# Editing an antibody Fv against an archaeal toxin-antitoxin protein

The target is an archaeal cytotoxic translational repressor of a toxin-antitoxin stability system.

Target sequence: MSYNVLIAADAREYVSVLDEKSTRIVKENLRKLADDPYPRPKSGSGDQEKVVVDGEEIYRLHIGRTHTAFYDVLEGENEVRVVEIMDIDEAHRRYD

Starting Fv: VH: QVQLQQPGAELVKPGASVKLSCKASGYGEKILGKNWVKQRPGQGLEWIGNVKILNIKINYNEKFKNKATLTVDTSSSTAYMQLSSLTSDDSAFYYCVRKHLRAENYWGQGTLVTVSA VL: EIVMTQAAPSVPVTPGESVSISCRSSKSSPEFFFLNGLNWFLQRPGQSPQLLIYRASNQDSGVPDRFSGSGSETAFTLRTSRVEAEDVGVYYCMQDVYYPRTFGSGTKLELK

This is the structural model for those sequences.
């Protein structure tokens, strides 16, 4: 079953200042969450993982070795909510 | 159910500062973002700013940039707003509004700040 | 800054009537599938605002089915089909797509 992928205004703003190629790559990767929002430990590429932020579990997706998207999956609403995108160096310093 | 607890009233003198608190309570809930809204008695609503938890980014309405300072203490689930250099124009209700990853906005009951000589 | 305009400051109604409240945005919202969008709140006398509708047309949990939202781009409408006494209060639209977040001036629904 496919999920509806919604992005927060701040995530859209992050994308809005990217060049054309990077914009396409980010959007393409976010669309994949519609069909496959959960990490696959053995068969996946390792670009999705569950992390803990302030005691709460959230998912993150590494995009193109330069971007990280944070998202949650709401099964009851059939939604994937992308709440933030940041560059990978910033994400690494804060969450790794 | 998540509840946002704000003190009911603060009486302060012109020129002073006040630090307003907003404590989240409820089983299993976390603070993921806090917004602050001003409402003068009998008037409309103004967005002051927010703190985003994921990147600890603070966004201010330019109108309030030199008036309000937003902070959060995640260990106590409490958000704070300090209002400085108070004048009678700052007399208002101040609401905290929480956005949760899995729920829409929850409003506190508001704190009535009265600035009086 | 995005200006949200509610042209009617008050609307008197008789219980059981259907009523519509309008809101216009000075800037078009980009997409229906954003997490953010045009929201409607009700502030009953002496209470804090309560969310009714988010992203233009999505009813918040626990809100009576008689409330609905519609519209897109710059023009939005909140409709309630059978006004009850508990519906008295001030209705605000608010956009959370752009910074700063901005509210309409409010429309007061009053029972005759």
């Amino acid at each position: 079953m496919s999920y509806n992928v919604l992005i927060a205004a701040d995530a859209r703003e992050y994308v809005s200042v990217l060049d054309e190629k990077s914009t396409r790559i980010v959007k393409e990767n976010l669309r994949k969450l519609a069909d496959d929002p959960y990490p696959r430990p053995k068969s996946g590429s390792g670009d999705q993982e569950k992390v803990v932020v302030d005691g709460e579990e959230i998912y993150r997706l590494h995009i193109g070795r330069t971007h990280t998207a944070f998202y949650d999956v709401l099964e009851g609403e059939n939604e994937v909510r992308v709440v933030e995108i940041m560059d990978i160096d910033e994400a690494h310093r804060r969450y790794d | 159910q998540v509840q946002l607890q704000q003190p009911g009233a603060e009486l302060v003198k012109p020129g002073a500062s006040v630090k307003l608190s907003c404590k989240a309570s409820g089983y299993g809930e976390k603070i993921l973002g806090k917004n602050w809204v001003k409402q003068r008695p009998g008037q409309g609503l103004e967005w002051i700013g927010n703190v985003k938890i994921l990147n600890i980014k603070i966004n201010y309405n330019e109108k309030f940039k030199n008036k309000a300072t937003l902070t959060v203490d995640t260990s106590s689930s409490t958000a704070y707003m300090q209002l400085s250099s108070l004048t009678s124009d700052d007399s208002a209700f101040y609401y905290c509004v929480r956005k949760h990853l899995r729920a829409e906005n929850y409003w506190g009951q508001g704190t009535l700040v009265t600035v009086s000589a | 800054e995005i200006v949200m305009t509610q042209a009617a400051p008050s609307v008197p109604v008789t219980p059981g009537e259907s009523v519509s409240i309008s809101c216009r945005s000075s800037k078009s919202s980009p997409e229906f599938f954003f997490l953010n969008g045009l929201n409607w709140f009700l502030q009953r006398p002496g209470q804090s605002p309560q969310l009714l509708i988010y992203r233009a047309s999505n009813q918040d949990s626990g809100v009576p089915d008689r409330f609905s939202g519609s519209g897109s781009e710059t023009a939005f409408t909140l409709r309630t089909s059978r006004v009850e006494a508990e519906d008295v209060g001030v209705y605000y639209c608010m956009q959370d797509v752009y910074y700063p977040r901005t509210f309409g001036s409010g429309t007061k629904l009053e029972l005759k």

None of these binders has been made or tested; structures and outcomes alike are computed. H: and L: mark the Fv's heavy and light chains, unprefixed residues belong to the target, and numbering is sequential along each chain.

The starting Fv, our first baseline, meets both helices and strands. In CDR-H2, H:K52 pairs with D10 and E84, while H:L54 rests on V53. In CDR-H3, H:R102 forms a salt bridge with D72. CDR-L1 runs alongside I7 to A9, and CDR-L3's L:Y99 hydrogen-bonds to D10.

## Trial 1

Applied together, H:L54M, H:N55D and H:R102H are predicted to be very detrimental to binding. No reliable pose emerges. Aspartate would put a negative charge where H:N55 hydrogen-bonds to E84, and histidine is probably too short and weakly charged to replace arginine at D72.

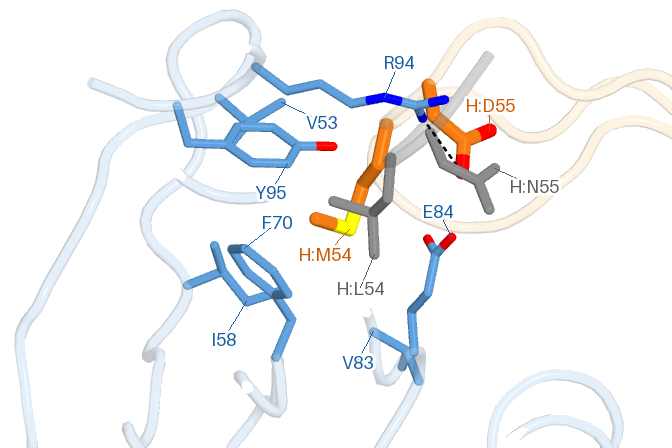
H:L54M and H:N55D near V53, E84 and Y95, with old side chains gray, new ones orange and target residues blue. Only one of the repeated predictions is pictured each time, with dashes for its possible hydrogen bonds; only those that persist from model to model count as bonds in the text.

## Trial 2

Modelling H:I53L, H:L101V and L:Y99M suggests poorer binding. H:L53 stays peripheral, and H:V101 gains packing on D72 and R81. However, L:M99 gives up tyrosine's packing and hydrogen bond with D10, plausibly the greater cost.

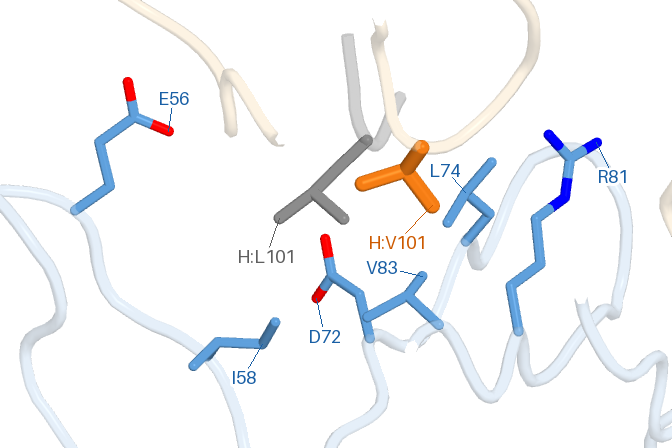
H:L101V near D72, R81 and V83.

## Trial 3

Binding after H:L101Y, L:L35W and L:D96R is predicted to deteriorate sharply. The variant has no dependable pose. All three side chains grow, and tryptophan might crowd the spot where L:L35 pairs backbone to backbone with I7.

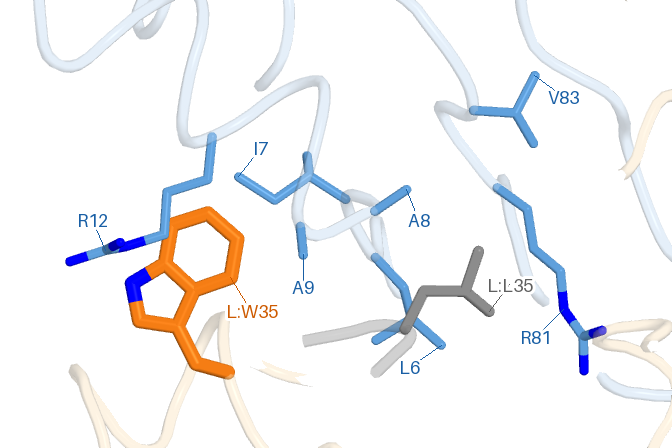
L:L35W, overlaid on the baseline pose, near I7, A8 and R81.

## Trial 4

The H:R102T, L:N36A, L:Y99N variant's predicted affinity sinks far below the baseline. Its placement is uncertain, but threonine cannot form the D72 salt bridge, alanine cannot hydrogen-bond to A9's backbone as L:N36 does, and asparagine has no ring to lay against D10.

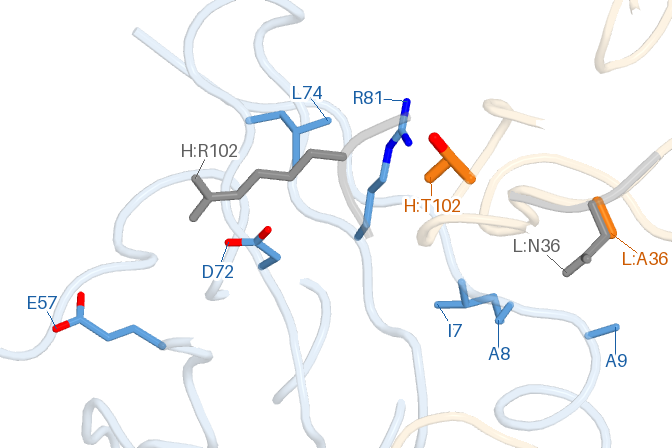
H:R102T and L:N36A, overlaid on the baseline pose, near A9, D72 and L74.

## Trial 5

Versus the baseline, the H:L54M, L:P30T, L:D96L variant is predicted to be much the weaker binder. It finds no convincing pose. Methionine is more flexible than the leucine on V53, and removing the proline against R12 could loosen CDR-L1.

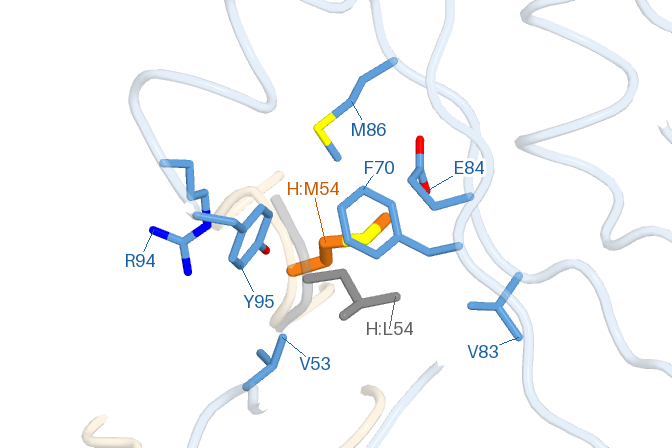
H:L54M, overlaid on the baseline pose, near V53, F70 and Y95.

## Trial 6

Introducing H:L54W, L:N36M and L:V97F is predicted to harm binding severely. With no trustworthy pose, I can only suspect that tryptophan fits poorly beside V53, or that the A9 hydrogen bond is missed.

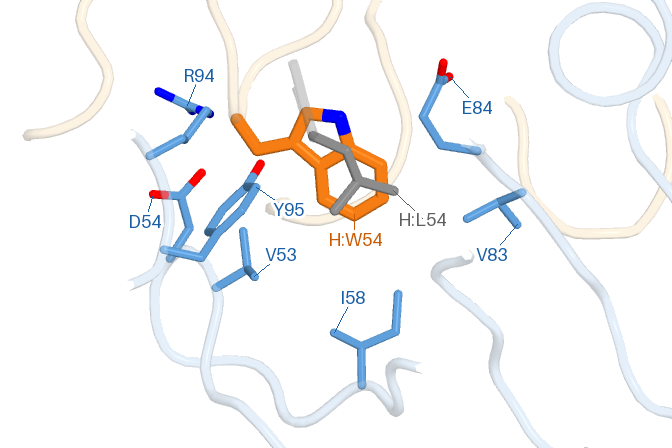
H:L54W, overlaid on the baseline pose, near V53, I58 and Y95.

## Trial 7

Modelling H:K52R, H:N55S and L:F32D suggests better binding, and this becomes the baseline. H:R52 keeps the D10 salt bridge, trades the one with E84 for E13, and packs on E84. H:S55 retains the E84 hydrogen bond and M86 packing, and both it and H:L54 gain backbone hydrogen bonds to E84. The smaller serine may let the loop sit closer. L:D32, like its predecessor, makes no lasting contact.

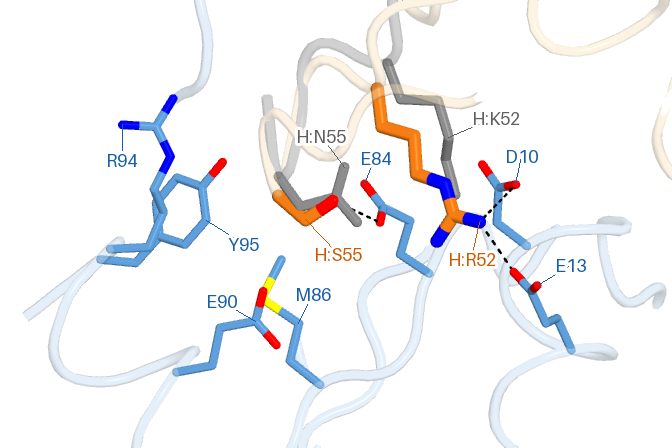
H:N55S and H:K52R near D10, E13, E84 and M86.

## Trial 8

Binding after H:L54S, L:L35M and L:Y99R is expected to fall steeply. No pose is well defined. Baseline H:L54 nestles among V53, I58, F70, V83 and Y95, a hydrophobic pocket that small, polar serine would leave largely empty.

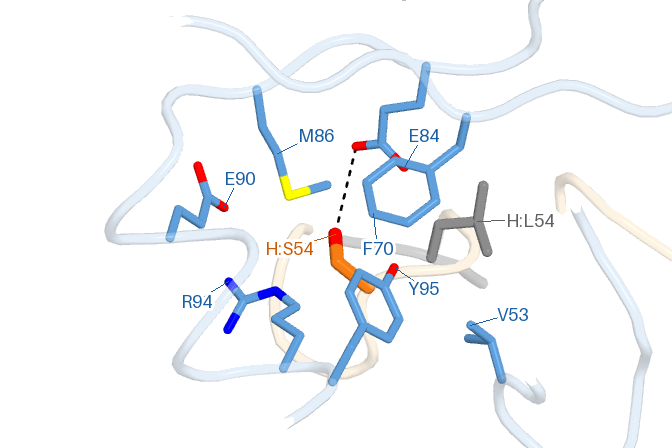
H:L54S near V53, F70 and Y95.

## Trial 9

The H:L101A, L:F33L, L:D96G variant's predicted affinity drops below the baseline. L:L33 packs on K27 and R31 but lacks L:F33's backbone pairing with I7, and H:S55 leaves M86. H:A101 and L:G96 only graze the target. The losses apparently outweigh gains such as a salt bridge from L:D32 to K27.

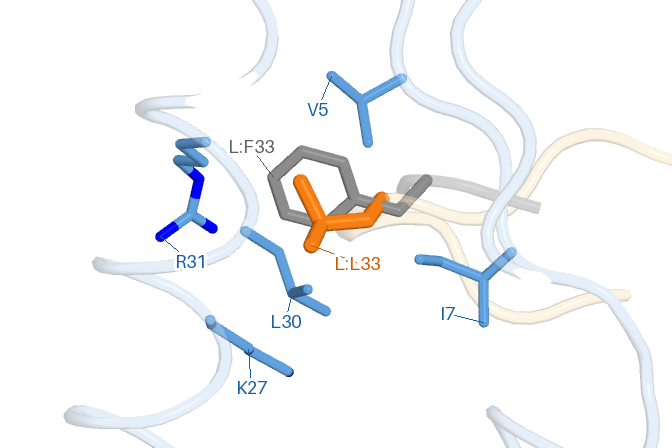
L:F33L near I7, K27 and R31.

## Trial 10

Versus the baseline, the H:L54M, H:S55P, H:K57L variant is predicted to bind far more weakly. Its pose is unresolved. Proline has neither serine's hydroxyl nor a backbone NH, so it probably disrupts the bonding to E84.

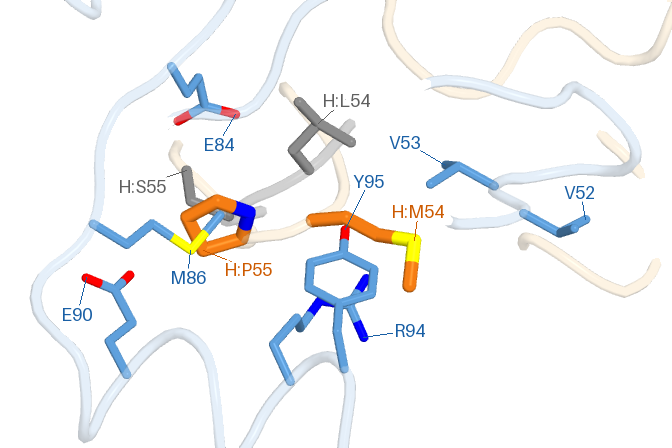
H:L54M and H:S55P, overlaid on the baseline pose, near V53, E84 and M86.

## Trial 11

Together, H:I31Y, L:L35I and L:V97S are predicted to be roughly neutral for binding, so the baseline stands. H:Y31 moves from D54 onto V53, E56 and I58. L:I35 packs along L6 to A8, pairing with I7's backbone, and L:S97 hydrogen-bonds to R12. Although H:R52 loses E13, the contacts do not explain why these gains yield so little.

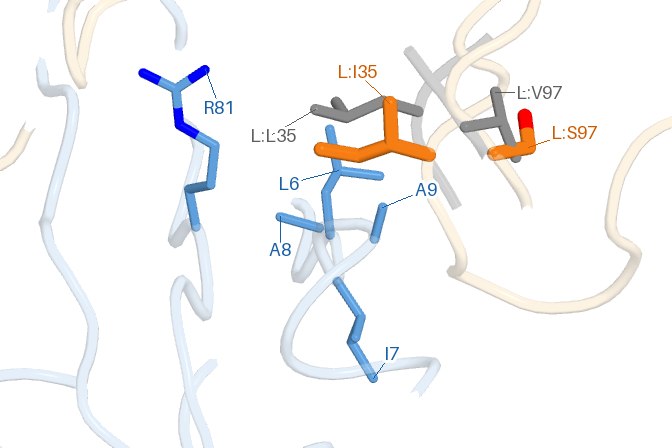
L:L35I and L:V97S near I7, A8 and A9.

## Trial 12

Modelling L:P30E, L:F34Y and L:Y99F suggests essentially unchanged binding, and none is kept. L:E30 leaves R12, while L:Y34 preserves the packing on I7 and R12. L:F99 loses the D10 hydrogen bond but packs on A9, D10 and E13, so the ring may matter more than the hydroxyl. New heavy-chain packing may offset H:R52's lost salt bridges.

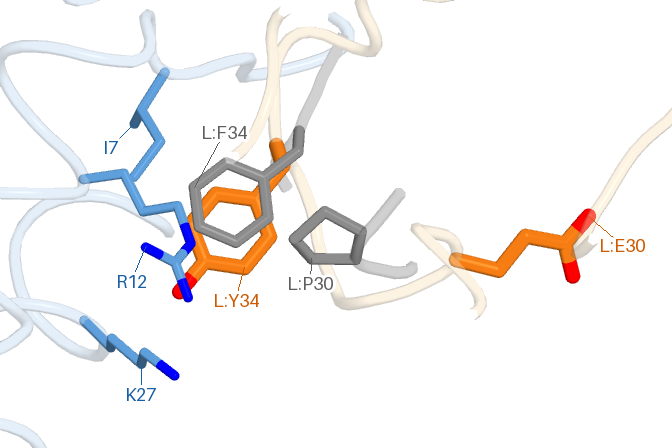
L:F34Y and L:P30E near I7, R12 and K27.

## Trial 13

Binding after H:R52H, H:L54W and H:L101N is predicted to worsen greatly. No credible pose is found. Histidine is a poor substitute for arginine between D10 and E13, and tryptophan may overfill the leucine's pocket.

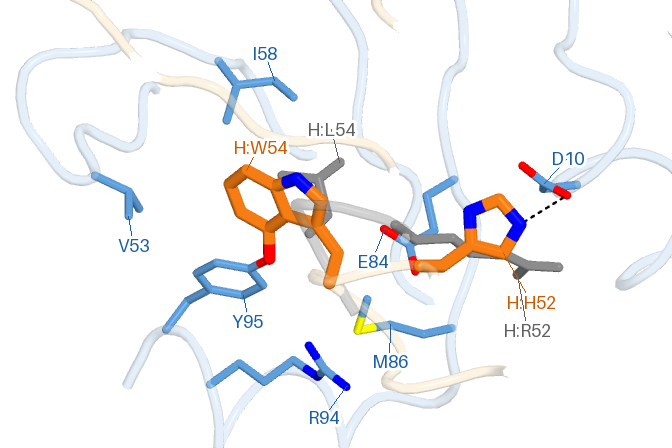
H:L54W and H:R52H near D10, V53 and E84.

## Trial 14

The H:L101Y, L:L35N, L:G37F variant's predicted affinity rises above the baseline, which it replaces. Where leucine only brushed V83, H:Y101 spreads across E56, I58, D72 and V83 and hydrogen-bonds through its backbone to R81. L:N35 packs on L6 and hydrogen-bonds to I7's backbone; L:F37 makes no persistent contact. H:R52 loses E13, but H:N59 and H:K99 engage D10, and L:D32 pairs with R12.

H:L101Y also appeared in trial 3, so its partner edits or the earlier baseline probably account for that result.

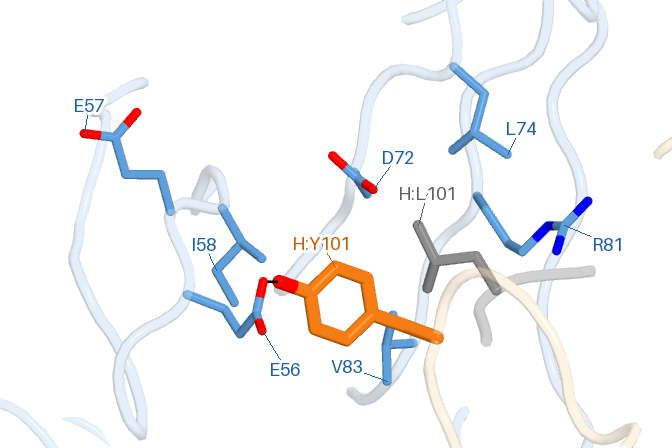
H:L101Y near E56, I58, D72, R81 and V83.

## Trial 15

Versus the baseline, the L:N36T, L:V97F, L:Y99V variant is predicted to be the weaker binder. L:V99 keeps only A9, surrendering D10 and E13, which again suggests the ring matters. L:F97 merely skims R12, where valine packed, and L:T36 remains out of steady contact. H:K99 also loses its D10 salt bridge.

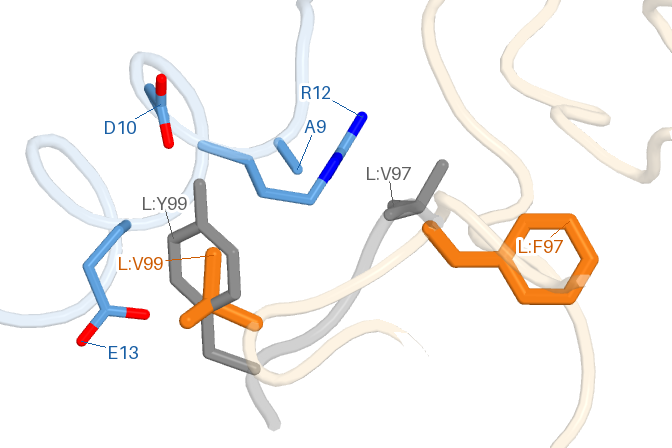
L:Y99V and L:V97F near A9, D10, R12 and E13.

## Trial 16

Applied to this baseline, H:S55N, L:F33L and L:V97L are predicted to be very detrimental to binding. The pose is unreliable. L:F33 now lies among V5, I7, K27, L30 and R31, which leucine may cover less well, and restoring asparagine could undo the close approach to E84.

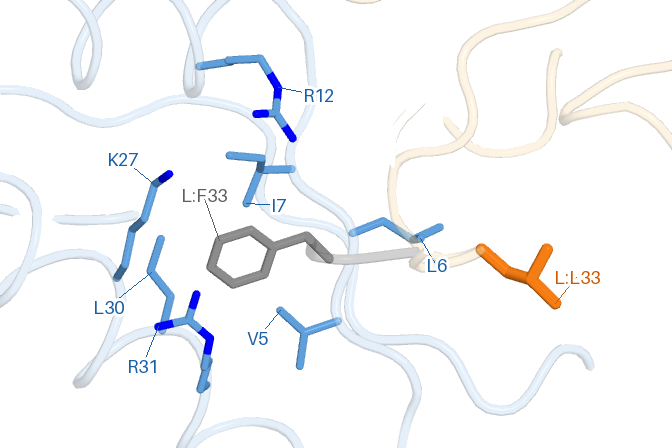
L:F33L, overlaid on the baseline pose, near V5, I7, L30 and R31.

## Trial 17

Modelling H:Y27F, H:K57F and L:Y98S suggests much poorer binding. There is no firm pose to inspect. H:Y27 only grazes E56, so the likelier costs are H:K57's salt bridge with E90 and L:Y98's packing on R12.

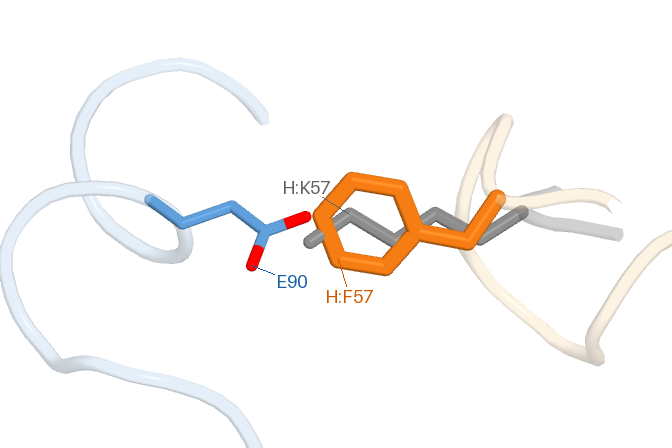
H:K57F near E90.

## The final design

The best design comes from trial 14 and carries H:K52R, H:N55S, H:L101Y, L:F32D, L:L35N and L:G37F. It is predicted to bind far better than the start, with moderate confidence in the interface.

Final Fv: VH: QVQLQQPGAELVKPGASVKLSCKASGYGEKILGKNWVKQRPGQGLEWIGNVRILSIKINYNEKFKNKATLTVDTSSSTAYMQLSSLTSDDSAFYYCVRKHYRAENYWGQGTLVTVSA VL: EIVMTQAAPSVPVTPGESVSISCRSSKSSPEDFFNNFLNWFLQRPGQSPQLLIYRASNQDSGVPDRFSGSGSETAFTLRTSRVEAEDVGVYYCMQDVYYPRTFGSGTKLELK

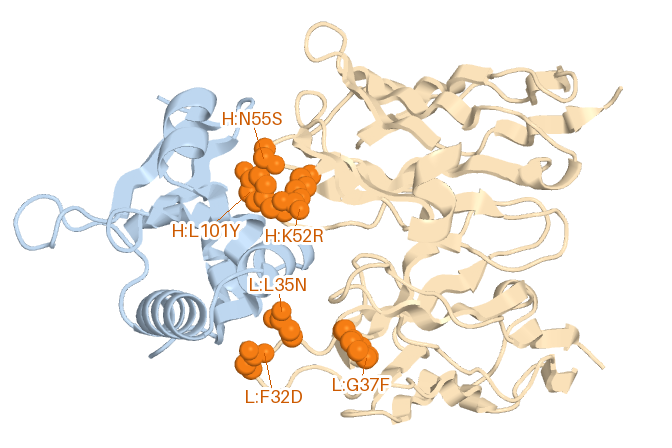
The final complex, with the target pale blue, the binder pale orange and side chains that differ from the start as orange spheres.

## What this target wants

Because edits always came in groups, single-position preferences are inferences. The predictions favor leucine at H:54, in the pocket around V53, I58 and F70, and a small serine at H:55, bonding to E84. They favor aromatic rings at H:101 over I58 and V83, at L:33 against I7 and L30, and at L:99 along A9 to E13. At L:35, asparagine or isoleucine both accommodate I7's backbone.

They also favor complementary charge: H:R52 and H:K99 at D10, H:R102 at D72, H:K57 at E90, and L:D32 between R12 and K27.

The changes to avoid are replacing H:L54, even with methionine, putting aspartate or proline at H:55, removing the H:R102 or H:K57 charge, and losing the ring at L:33 or L:99. Every variant with one of these changes is predicted to bind less well than its baseline.